# Fitting a helical minibinder to a DUF4142 protein

How do you hold on to a surface where greasy and polar groups sit side by side? Covering a hydrophobic side chain can pay, but burying a polar group without a partner usually costs. That was the problem posed by this site on a DUF4142 domain-containing protein from Bacteroidota.

Here is the target: MKSIFASLSILFLLVSCNQPSAENYFDRTTLNSNKLVGFGSADFDRYAQLQETGQLFKLTNGEMEKTDKISEHITTYIIPDIEKNIEQIEELKPTEETEEMIVKSLRLFNYVKNIYETEYLTIANMMDNGEEVDEINEALSLMNSVTFTKFSVLLEELWEVALPYAEANGIEVKTY

And here is the starting binder, a helical chain of 76 residues: MFFLKNAIILFRKYGFSEEEVKEKSSEISSKFKELYELIQKSAGDSRDLAGVQREFFRLKLKIYQEVEERRKKKEQ

The predicted pose of the binder on its target:
Amino acid sequence: MKSIFASLSILFLLVSCNQPSAENYFDRTTLNSNKLVGFGSADFDRYAQLQETGQLFKLTNGEMEKTDKISEHITTYIIPDIEKNIEQIEELKPTEETEEMIVKSLRLFNYVKNIYETEYLTIANMMDNGEEVDEINEALSLMNSVTFTKFSVLLEELWEVALPYAEANGIEVKTY
Amino acid sequence: MFFLKNAIILFRKYGFSEEEVKEKSSEISSKFKELYELIQKSAGDSRDLAGVQREFFRLKLKIYQEVEERRKKKEQ
Repeated sequence: MKSIFASLSILFLLVSCNQPSAENYFDRTTLNSNKLVGFGSADFDRYAQLQETGQLFKLTNGEMEKTDKISEHITTYIIPDIEKNIEQIEELKPTEETEEMIVKSLRLFNYVKNIYETEYLTIANMMDNGEEVDEINEALSLMNSVTFTKFSVLLEELWEVALPYAEANGIEVKTY
Repeated sequence: MFFLKNAIILFRKYGFSEEEVKEKSSEISSKFKELYELIQKSAGDSRDLAGVQREFFRLKLKIYQEVEERRKKKEQ
């Protein structure tokens, strides 16, 4: 048993062309945060637009159906999408070079998922229940001021380790 | 747009003067327009887009930090 596992371990190390590339580590941990562009600012404007045009979805018995409820769209589409991103990061084998980047990425994505499951659903329920626009906007603005600060700190902590990683591996990222 | 509307709500709630709101709104609008144009130029290159979006989030963070500082002073 030990010799077989030792041989598989050696073979795994020698088959580098099938291992995740440095680009794959960077893509999953860092570039996938591009999907979070609307976090804490534009997401609800987009949800309202989707609602208006009949493009929100829910699951009914395993099938996608249209809904007019933003909360159902969040639970059916938005949360499972970030869960998939988290799974893709969790599947990465930590190495000495990538371990901190993976940890920082998971902190960011898990924080965002938590906000989707809590504050996002609170705001969505206000919108779904037809609460007054001024009350919804004030609640959203207050949520954004608190949650966007934490999001931005976590995102910067990720970039602090991800940018040196990209540089060390020949991954060109434009900085401004 | 939606970011600026939310920021203005918070500026007024936490005691920014109308002159301060006007000045902040102009500054934010100008910087947002600059970054939005860079986002458009970066379409189709996820690495370029990521760099521009990082700067966009830094601008937003700076604005919300100013709001938080004024909120704390108002609550004293």

Every structure was computed, and every verdict on binding is a prediction drawn from a modelled interface, not a measurement. A script chose the substitutions, making each variant from the best design so far.

## 1. Arg54Lys/Lys60Glu/Tyr64Phe

Arg54Lys/Lys60Glu/Tyr64Phe brought a predicted loss of affinity. On the binder's third helix, Arg54 had formed a salt bridge with target Glu156 and lain against Trp159, while Lys60 and Tyr64 both touched target Phe148. The variant could not be placed reliably, so we cannot separate the effects of losing a guanidinium, reversing a charge and removing a hydroxyl.

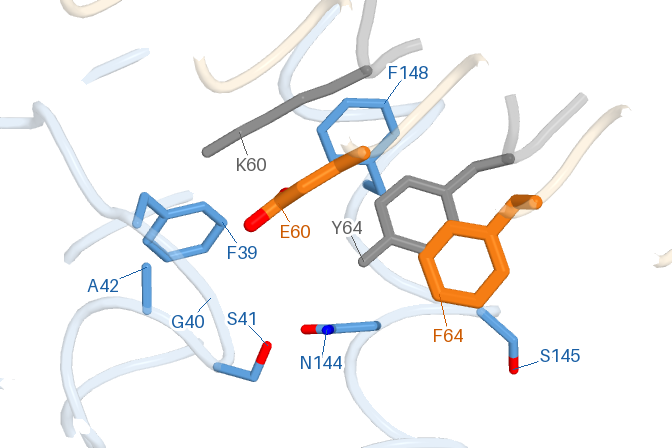
Tyr64Phe and Lys60Glu near target Ser41, Asn144 and Phe148, with old side chains in gray, new ones in orange and target residues in blue. Throughout, dashed lines are the polar contacts of just the one model drawn; only those that persist from model to model count as bonds in the text.

## 2. Tyr14Pro/Asp48Tyr/Gly51Tyr

The Tyr14Pro/Asp48Tyr/Gly51Tyr variant looked like a worse binder than the starting design. Binder Asp48 had rested against target Lys174, Gly51 had only grazed Lys174 and Tyr176, and Tyr14 had no lasting contact. No dependable complex emerged. The new rings may have crowded the target's tail, or proline may have disturbed the binder's first helix.

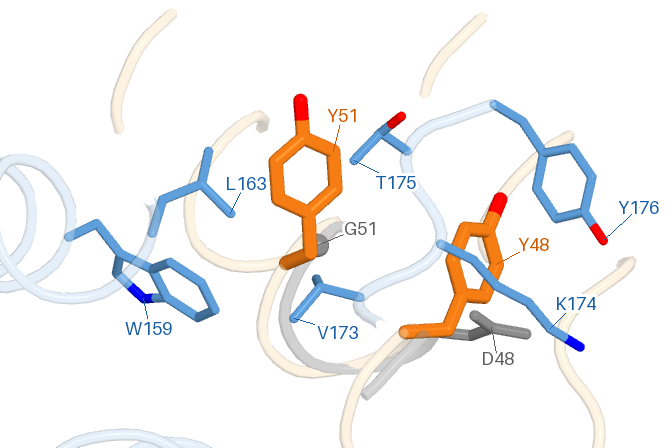
Gly51Tyr and Asp48Tyr beside target Val173, Lys174 and Tyr176.

## 3. Phe2Tyr

With Phe2Tyr, interaction with the target was predicted to be favoured. Near the start of the first helix, Phe2 had touched target Ser41, Asp45 and Leu140; tyrosine lay against Ala42 and Asp45. Further along, binder Ile9 reached target Ser141, and binder Leu10 and Lys13 reached Leu142. Perhaps a hydroxyl suited the polar surroundings and let the helix settle. This became the best design so far.

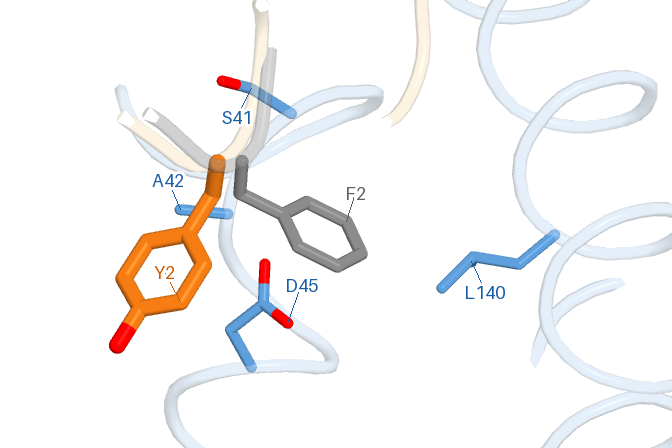
Phe2Tyr among target Ser41, Ala42, Asp45 and Leu140.

## 4. Tyr2Asn/Leu10Phe

Tyr2Asn/Leu10Phe likely made the binder looser than the best design so far. It removed the ring beside target Ala42 and Asp45 and put a new one where binder Leu10 had met target Ser141 and Leu142. With the binding geometry uncertain, either substitution could have been responsible.

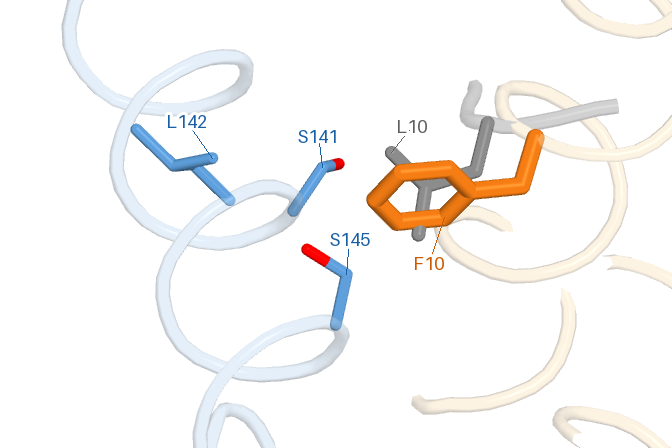
Leu10Phe next to target Ser141, Leu142 and Ser145.

## 5. Ala50Val

Ala50Val was predicted to be strongly unfavorable for binding. Ala50, on the binder's third helix, had sat against target Trp159, and the valine variant found no convincing placement. Valine branches right beside the backbone, which suits helices poorly and may have put bulk where there was no room.

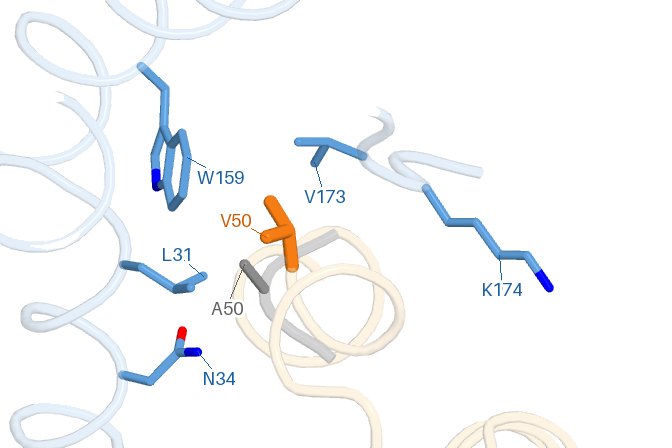
Ala50Val near target Leu31, Asn34 and Trp159.

## 6. Leu38Ala/Tyr64Gln

For Leu38Ala/Tyr64Gln, predicted affinity fell steeply. Leu38, on the binder's second helix, had touched target Tyr176, while binder Tyr64 had covered Asn144, Ser145 and Phe148. The new contacts could not be established, but both substitutions removed hydrophobic surface facing a target ring, a plausible cost.

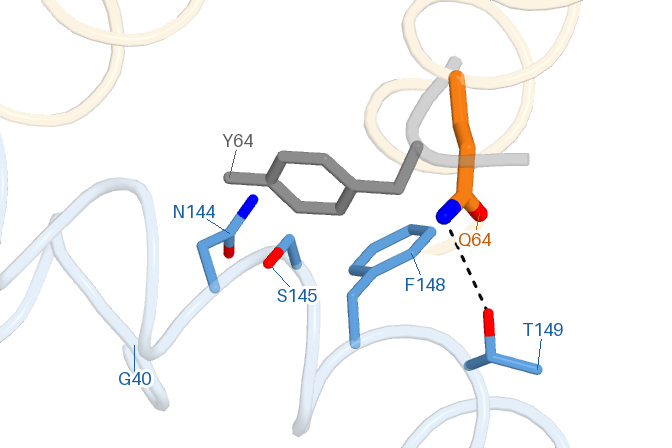
Tyr64Gln opposite target Asn144, Ser145 and Phe148.

## 7. Asn6Arg/Leu61Gln

Asn6Arg/Leu61Gln looked like a much worse binder than the best design so far. Binder Asn6 had hydrogen-bonded to target Ser141, and binder Leu61 had nestled against target Thr149 and Ser152. The model offered no trustworthy arrangement. Arginine may have been too long for the first site, or glutamine too polar for the second.

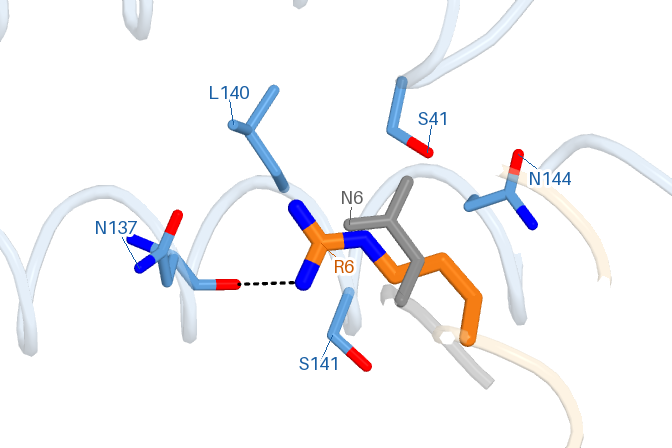
Asn6Arg near target Asn137, Ser141 and Asn144.

## 8. Phe3Met/Ala50Arg

Under Phe3Met/Ala50Arg, the interaction was predicted to be heavily disfavoured. Binder Phe3 had merely brushed target Ser41, whereas Ala50 had sat on target Trp159. A long, charged arginine may have been hard to accommodate there, though the complex was too uncertain to show this and the methionine could have contributed.

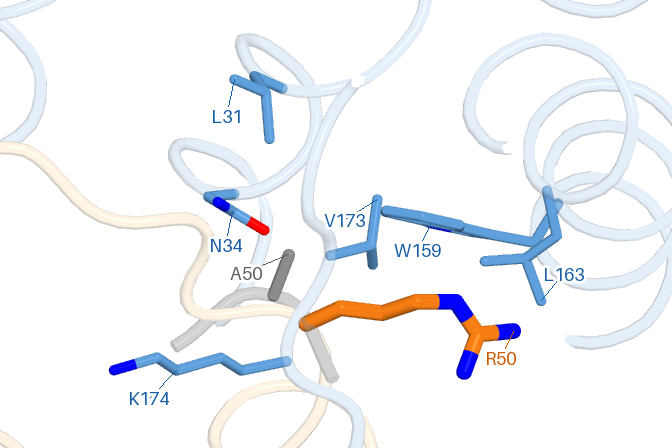
Ala50Arg among target Leu31, Asn34, Trp159 and Lys174.

## 9. Phe57Trp

Phe57Trp likely loosened binding. Binder Phe57 had occupied a hydrophobic patch made by target Val37, Phe148, Phe151 and Leu155. Tryptophan exchanged Val37 for Phe39 and kept the rest, while binder Phe3 gained target Phe148 and binder Gln53 gained Asn34. But the binder's first helix lost packing against target Ser141 and Leu142. The larger ring seems to have shifted the binder at that helix's expense.

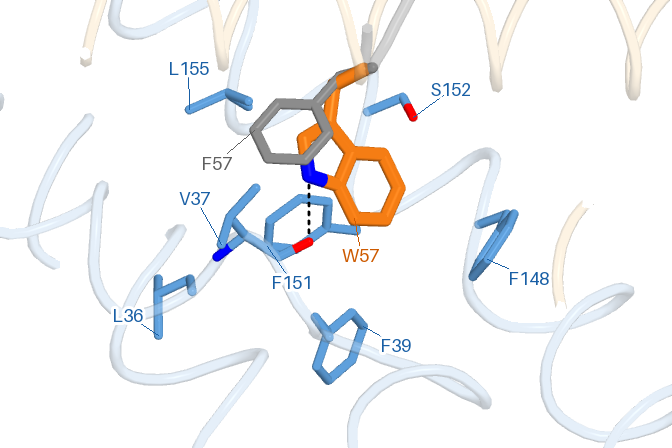
Phe57Trp among target Val37, Phe39, Phe148, Phe151 and Leu155.

## 10. Leu10Ile/Leu61Met

Leu10Ile/Leu61Met was computed to be very unfavorable for binding. The binder's leucines had faced target Ser141 and Leu142 at position 10, and Thr149 and Ser152 at position 61. Both replacements were hydrophobic and similar in size, yet no reliable complex formed in the model. That suggests shape mattered at one or both positions.

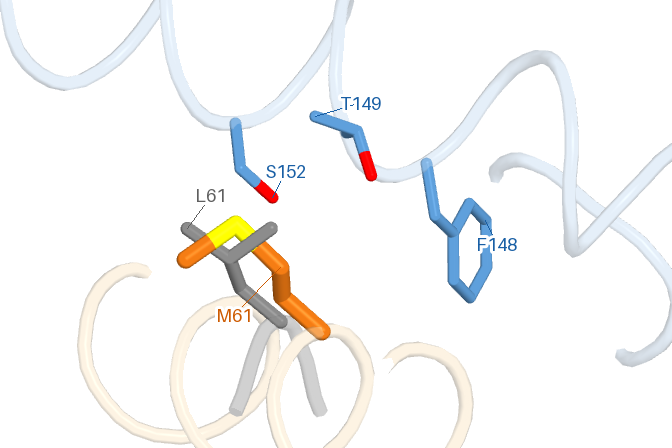
Leu61Met beside target Phe148, Thr149 and Ser152.

## 11. Leu10Gln/Phe57Trp/Tyr64Lys

Leu10Gln/Phe57Trp/Tyr64Lys gave a large predicted drop in affinity and an unresolved placement. Tryptophan had already been a setback alone. Adding a polar amide opposite target Leu142 and removing the binder's ring from target Phe148 presumably compounded it.

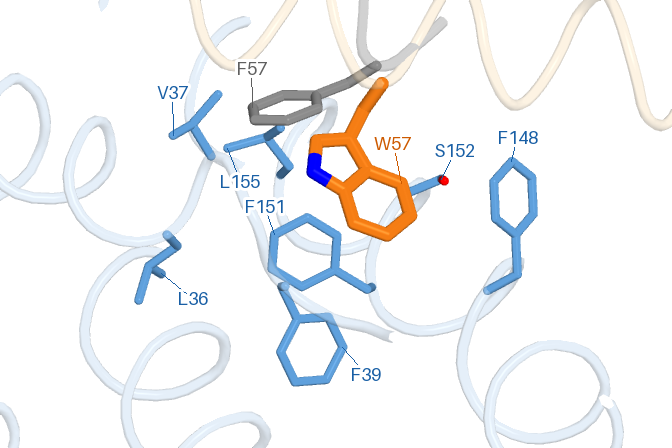
Phe57Trp facing target Val37, Phe148, Phe151 and Leu155.

## 12. Asn6Glu

The Asn6Glu variant looked like a weaker binder than the best design so far. Asparagine had hydrogen-bonded to target Ser141; glutamate bonded to Asn144 instead. Meanwhile binder Ile9 lost target Ser141, and binder Leu10 and Lys13 lost Leu142. The short amide apparently held the first helix in a position that the longer acid could not maintain.

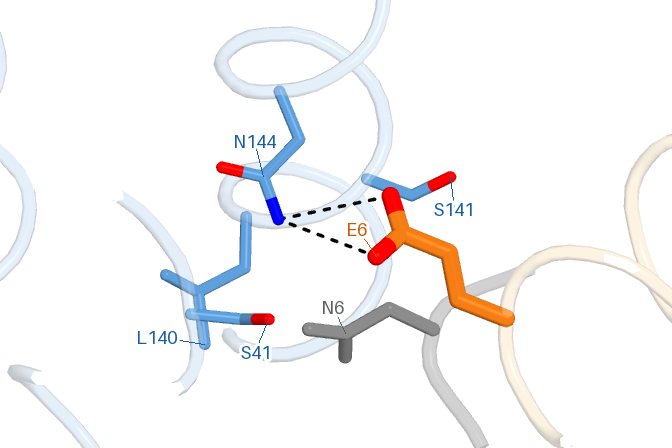
Asn6Glu near target Ser141 and Asn144.

## 13. Leu10Gly/Ser46Asp/Arg58Gly

With Leu10Gly/Ser46Asp/Arg58Gly, binding was expected to be sharply disfavoured. The glycines removed the side chain covering target Leu142 and a salt bridge to target Glu156, and may also have weakened their helices. Binder Ser46 had made a backbone hydrogen bond with target Asn34. Without a credible model of the complex, the loss cannot be apportioned.

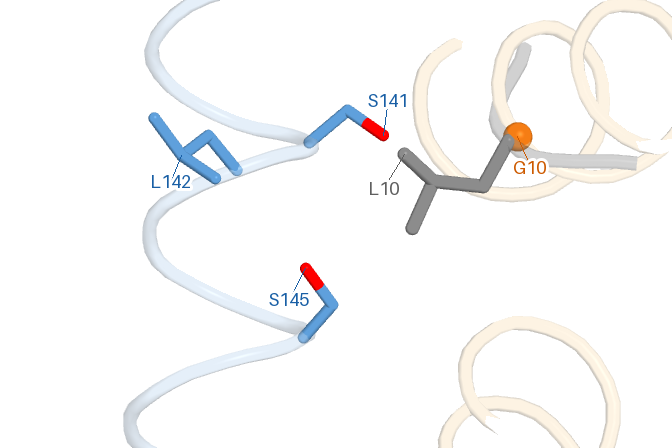
Leu10Gly opposite target Ser141, Leu142 and Ser145.

## 14. Tyr2Ser/Ala50Leu

Tyr2Ser/Ala50Leu likely made the binder tighter. Serine hydrogen-bonded to target Asp45, which tyrosine had only leaned on. Leucine kept alanine's contact with target Trp159 and extended to Phe26, Leu31 and Asn34. Binder Ser46 replaced Arg47 against target Leu31, and binder Gln53 lost a hydrogen bond to Asn34.

Why might leucine fit where valine had not? It branches one carbon further out, so it can plausibly clear the backbone and reach the hydrophobic surface beyond. Still, this variant could not divide the credit between the substitutions. Both were carried forward.

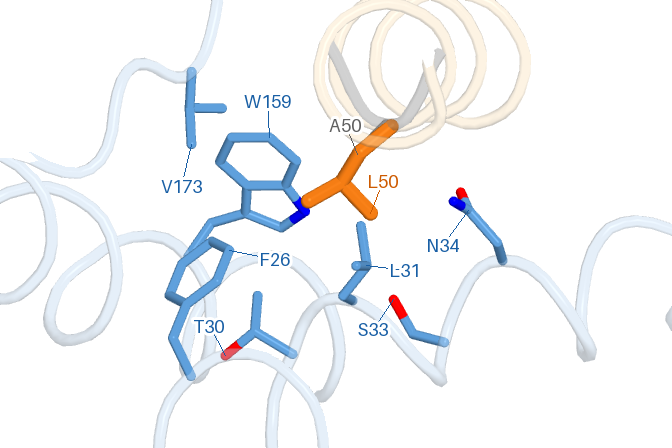
Ala50Leu among target Phe26, Leu31, Asn34 and Trp159.

## 15. Ala7Ile/Gln40Gly/Gln53Asn

Ala7Ile/Gln40Gly/Gln53Asn was predicted to be favorable for binding. Binder positions 7 and 40 had no persistent target contact before or after. At position 53, glutamine had rested on target Asn34 and Val37; the shorter asparagine kept Val37 and hydrogen-bonded to Asn34. That bond is the visible explanation, although the other substitutions may have acted through the binder's fold. All three were kept.

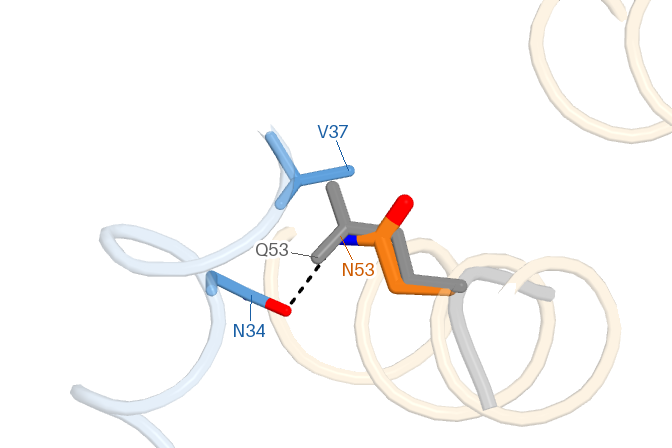
Gln53Asn beside target Asn34 and Val37.

## 16. Leu10Phe/Leu50Asn/Glu55Ala

Leu10Phe/Leu50Asn/Glu55Ala produced a large loss in predicted affinity. Binder Asn50 hydrogen-bonded to target Ser33 and Asn34 but gave up leucine's contacts with Phe26 and Thr30. Binder Phe10 no longer reached target Leu142, and binder Lys13 lost both that residue and its salt bridge to Glu138. Binder Ala55 still touched target Tyr176. The new hydrogen bonds, it seems, could not repay the combined losses.

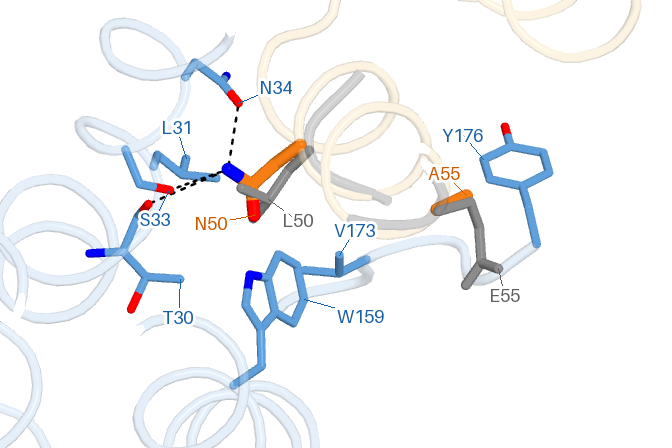
Leu50Asn and Glu55Ala near target Ser33, Asn34, Trp159 and Tyr176.

## 17. Ser2Tyr

Ser2Tyr looked like a worse binder than the best design so far. Serine had hydrogen-bonded to target Asp45 and the backbone of Ser41; tyrosine simply lay against Asp45. So tyrosine had beaten phenylalanine, but serine, tested singly in this background, beat tyrosine. A hydroxyl held close to the backbone probably suited this polar corner best.

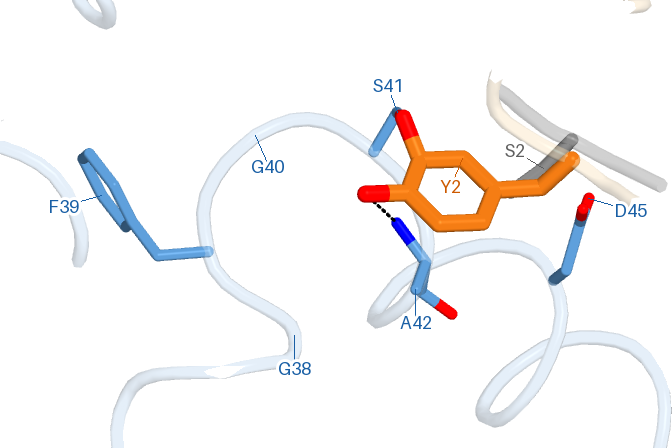
Ser2Tyr beside target Ser41, Ala42 and Asp45.

## 18. Leu38Ile/Asp48Pro/Gln53-site Asn53Leu

Under Leu38Ile/Asp48Pro/Asn53Leu, the interaction was predicted to be strongly disfavoured. Binder Ile38 kept target Tyr176, but Pro48 could not keep the salt bridge to target Lys174, nor Leu53 the hydrogen bond to target Asn34. Elsewhere, binder Leu50 lost target Thr30, and binder Asn6 replaced Lys60 in bonding to target Ser41. Trading polar partnerships for mere contact probably hurt, and proline may have strained the helix.

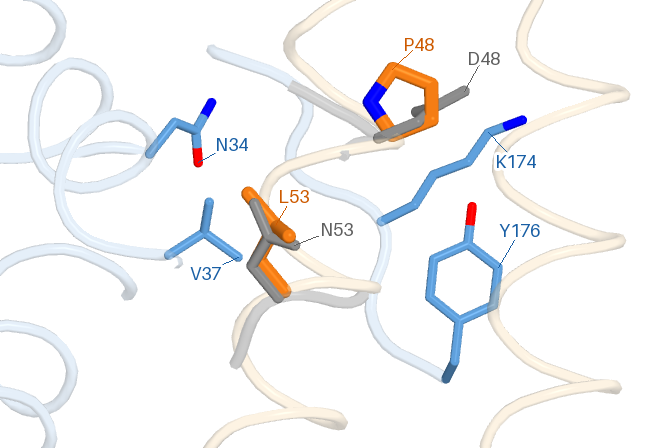
Asn53Leu and Asp48Pro near target Asn34, Val37 and Lys174.

## What this target wants

The best design overall was variant 15, predicted to bind far better than the start, with a confidently modelled interface. It carried Phe2Ser/Ala7Ile/Gln40Gly/Ala50Leu/Gln53Asn.

Its sequence was: MSFLKNIIILFRKYGFSEEEVKEKSSEISSKFKELYELIGKSAGDSRDLLGVNREFFRLKLKIYQEVEERRKKKEQ

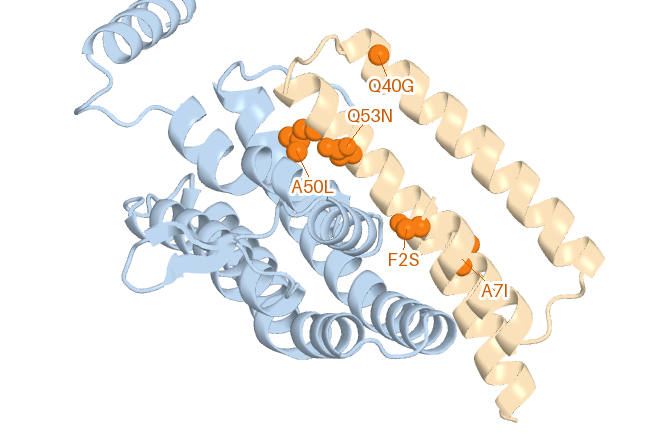
The final complex, with the target in pale blue, the binder in pale orange and side chains that differ from the start as orange spheres.

The predictions favor a well-shaped hydrophobic face on the binder's third helix: Leu50 against target Phe26, Leu31 and Trp159, Phe57 against Val37, Phe148, Phe151 and Leu155, and Leu61 and Tyr64 along the helix bearing Phe148. Binder Leu10 and Leu38 extended that coverage to target Leu142 and Tyr176.

Around this face, they favor short polar side chains with close partners: binder Ser2 with target Asp45, Asn6 with Ser141, and Asn53 with Asn34. The best design also paired charges, joining binder Lys13 to target Glu138, Asp48 to Lys174, and Arg54 and Arg58 to Glu156.

The clearest things to avoid, from single substitutions, were valine at binder position 50, tryptophan at 57, glutamate at 6 and a ring in place of Ser2. Evidence elsewhere came from combined substitutions and is less certain, but every variant that replaced binder Leu10, Leu61 or Tyr64 was predicted to bind worse.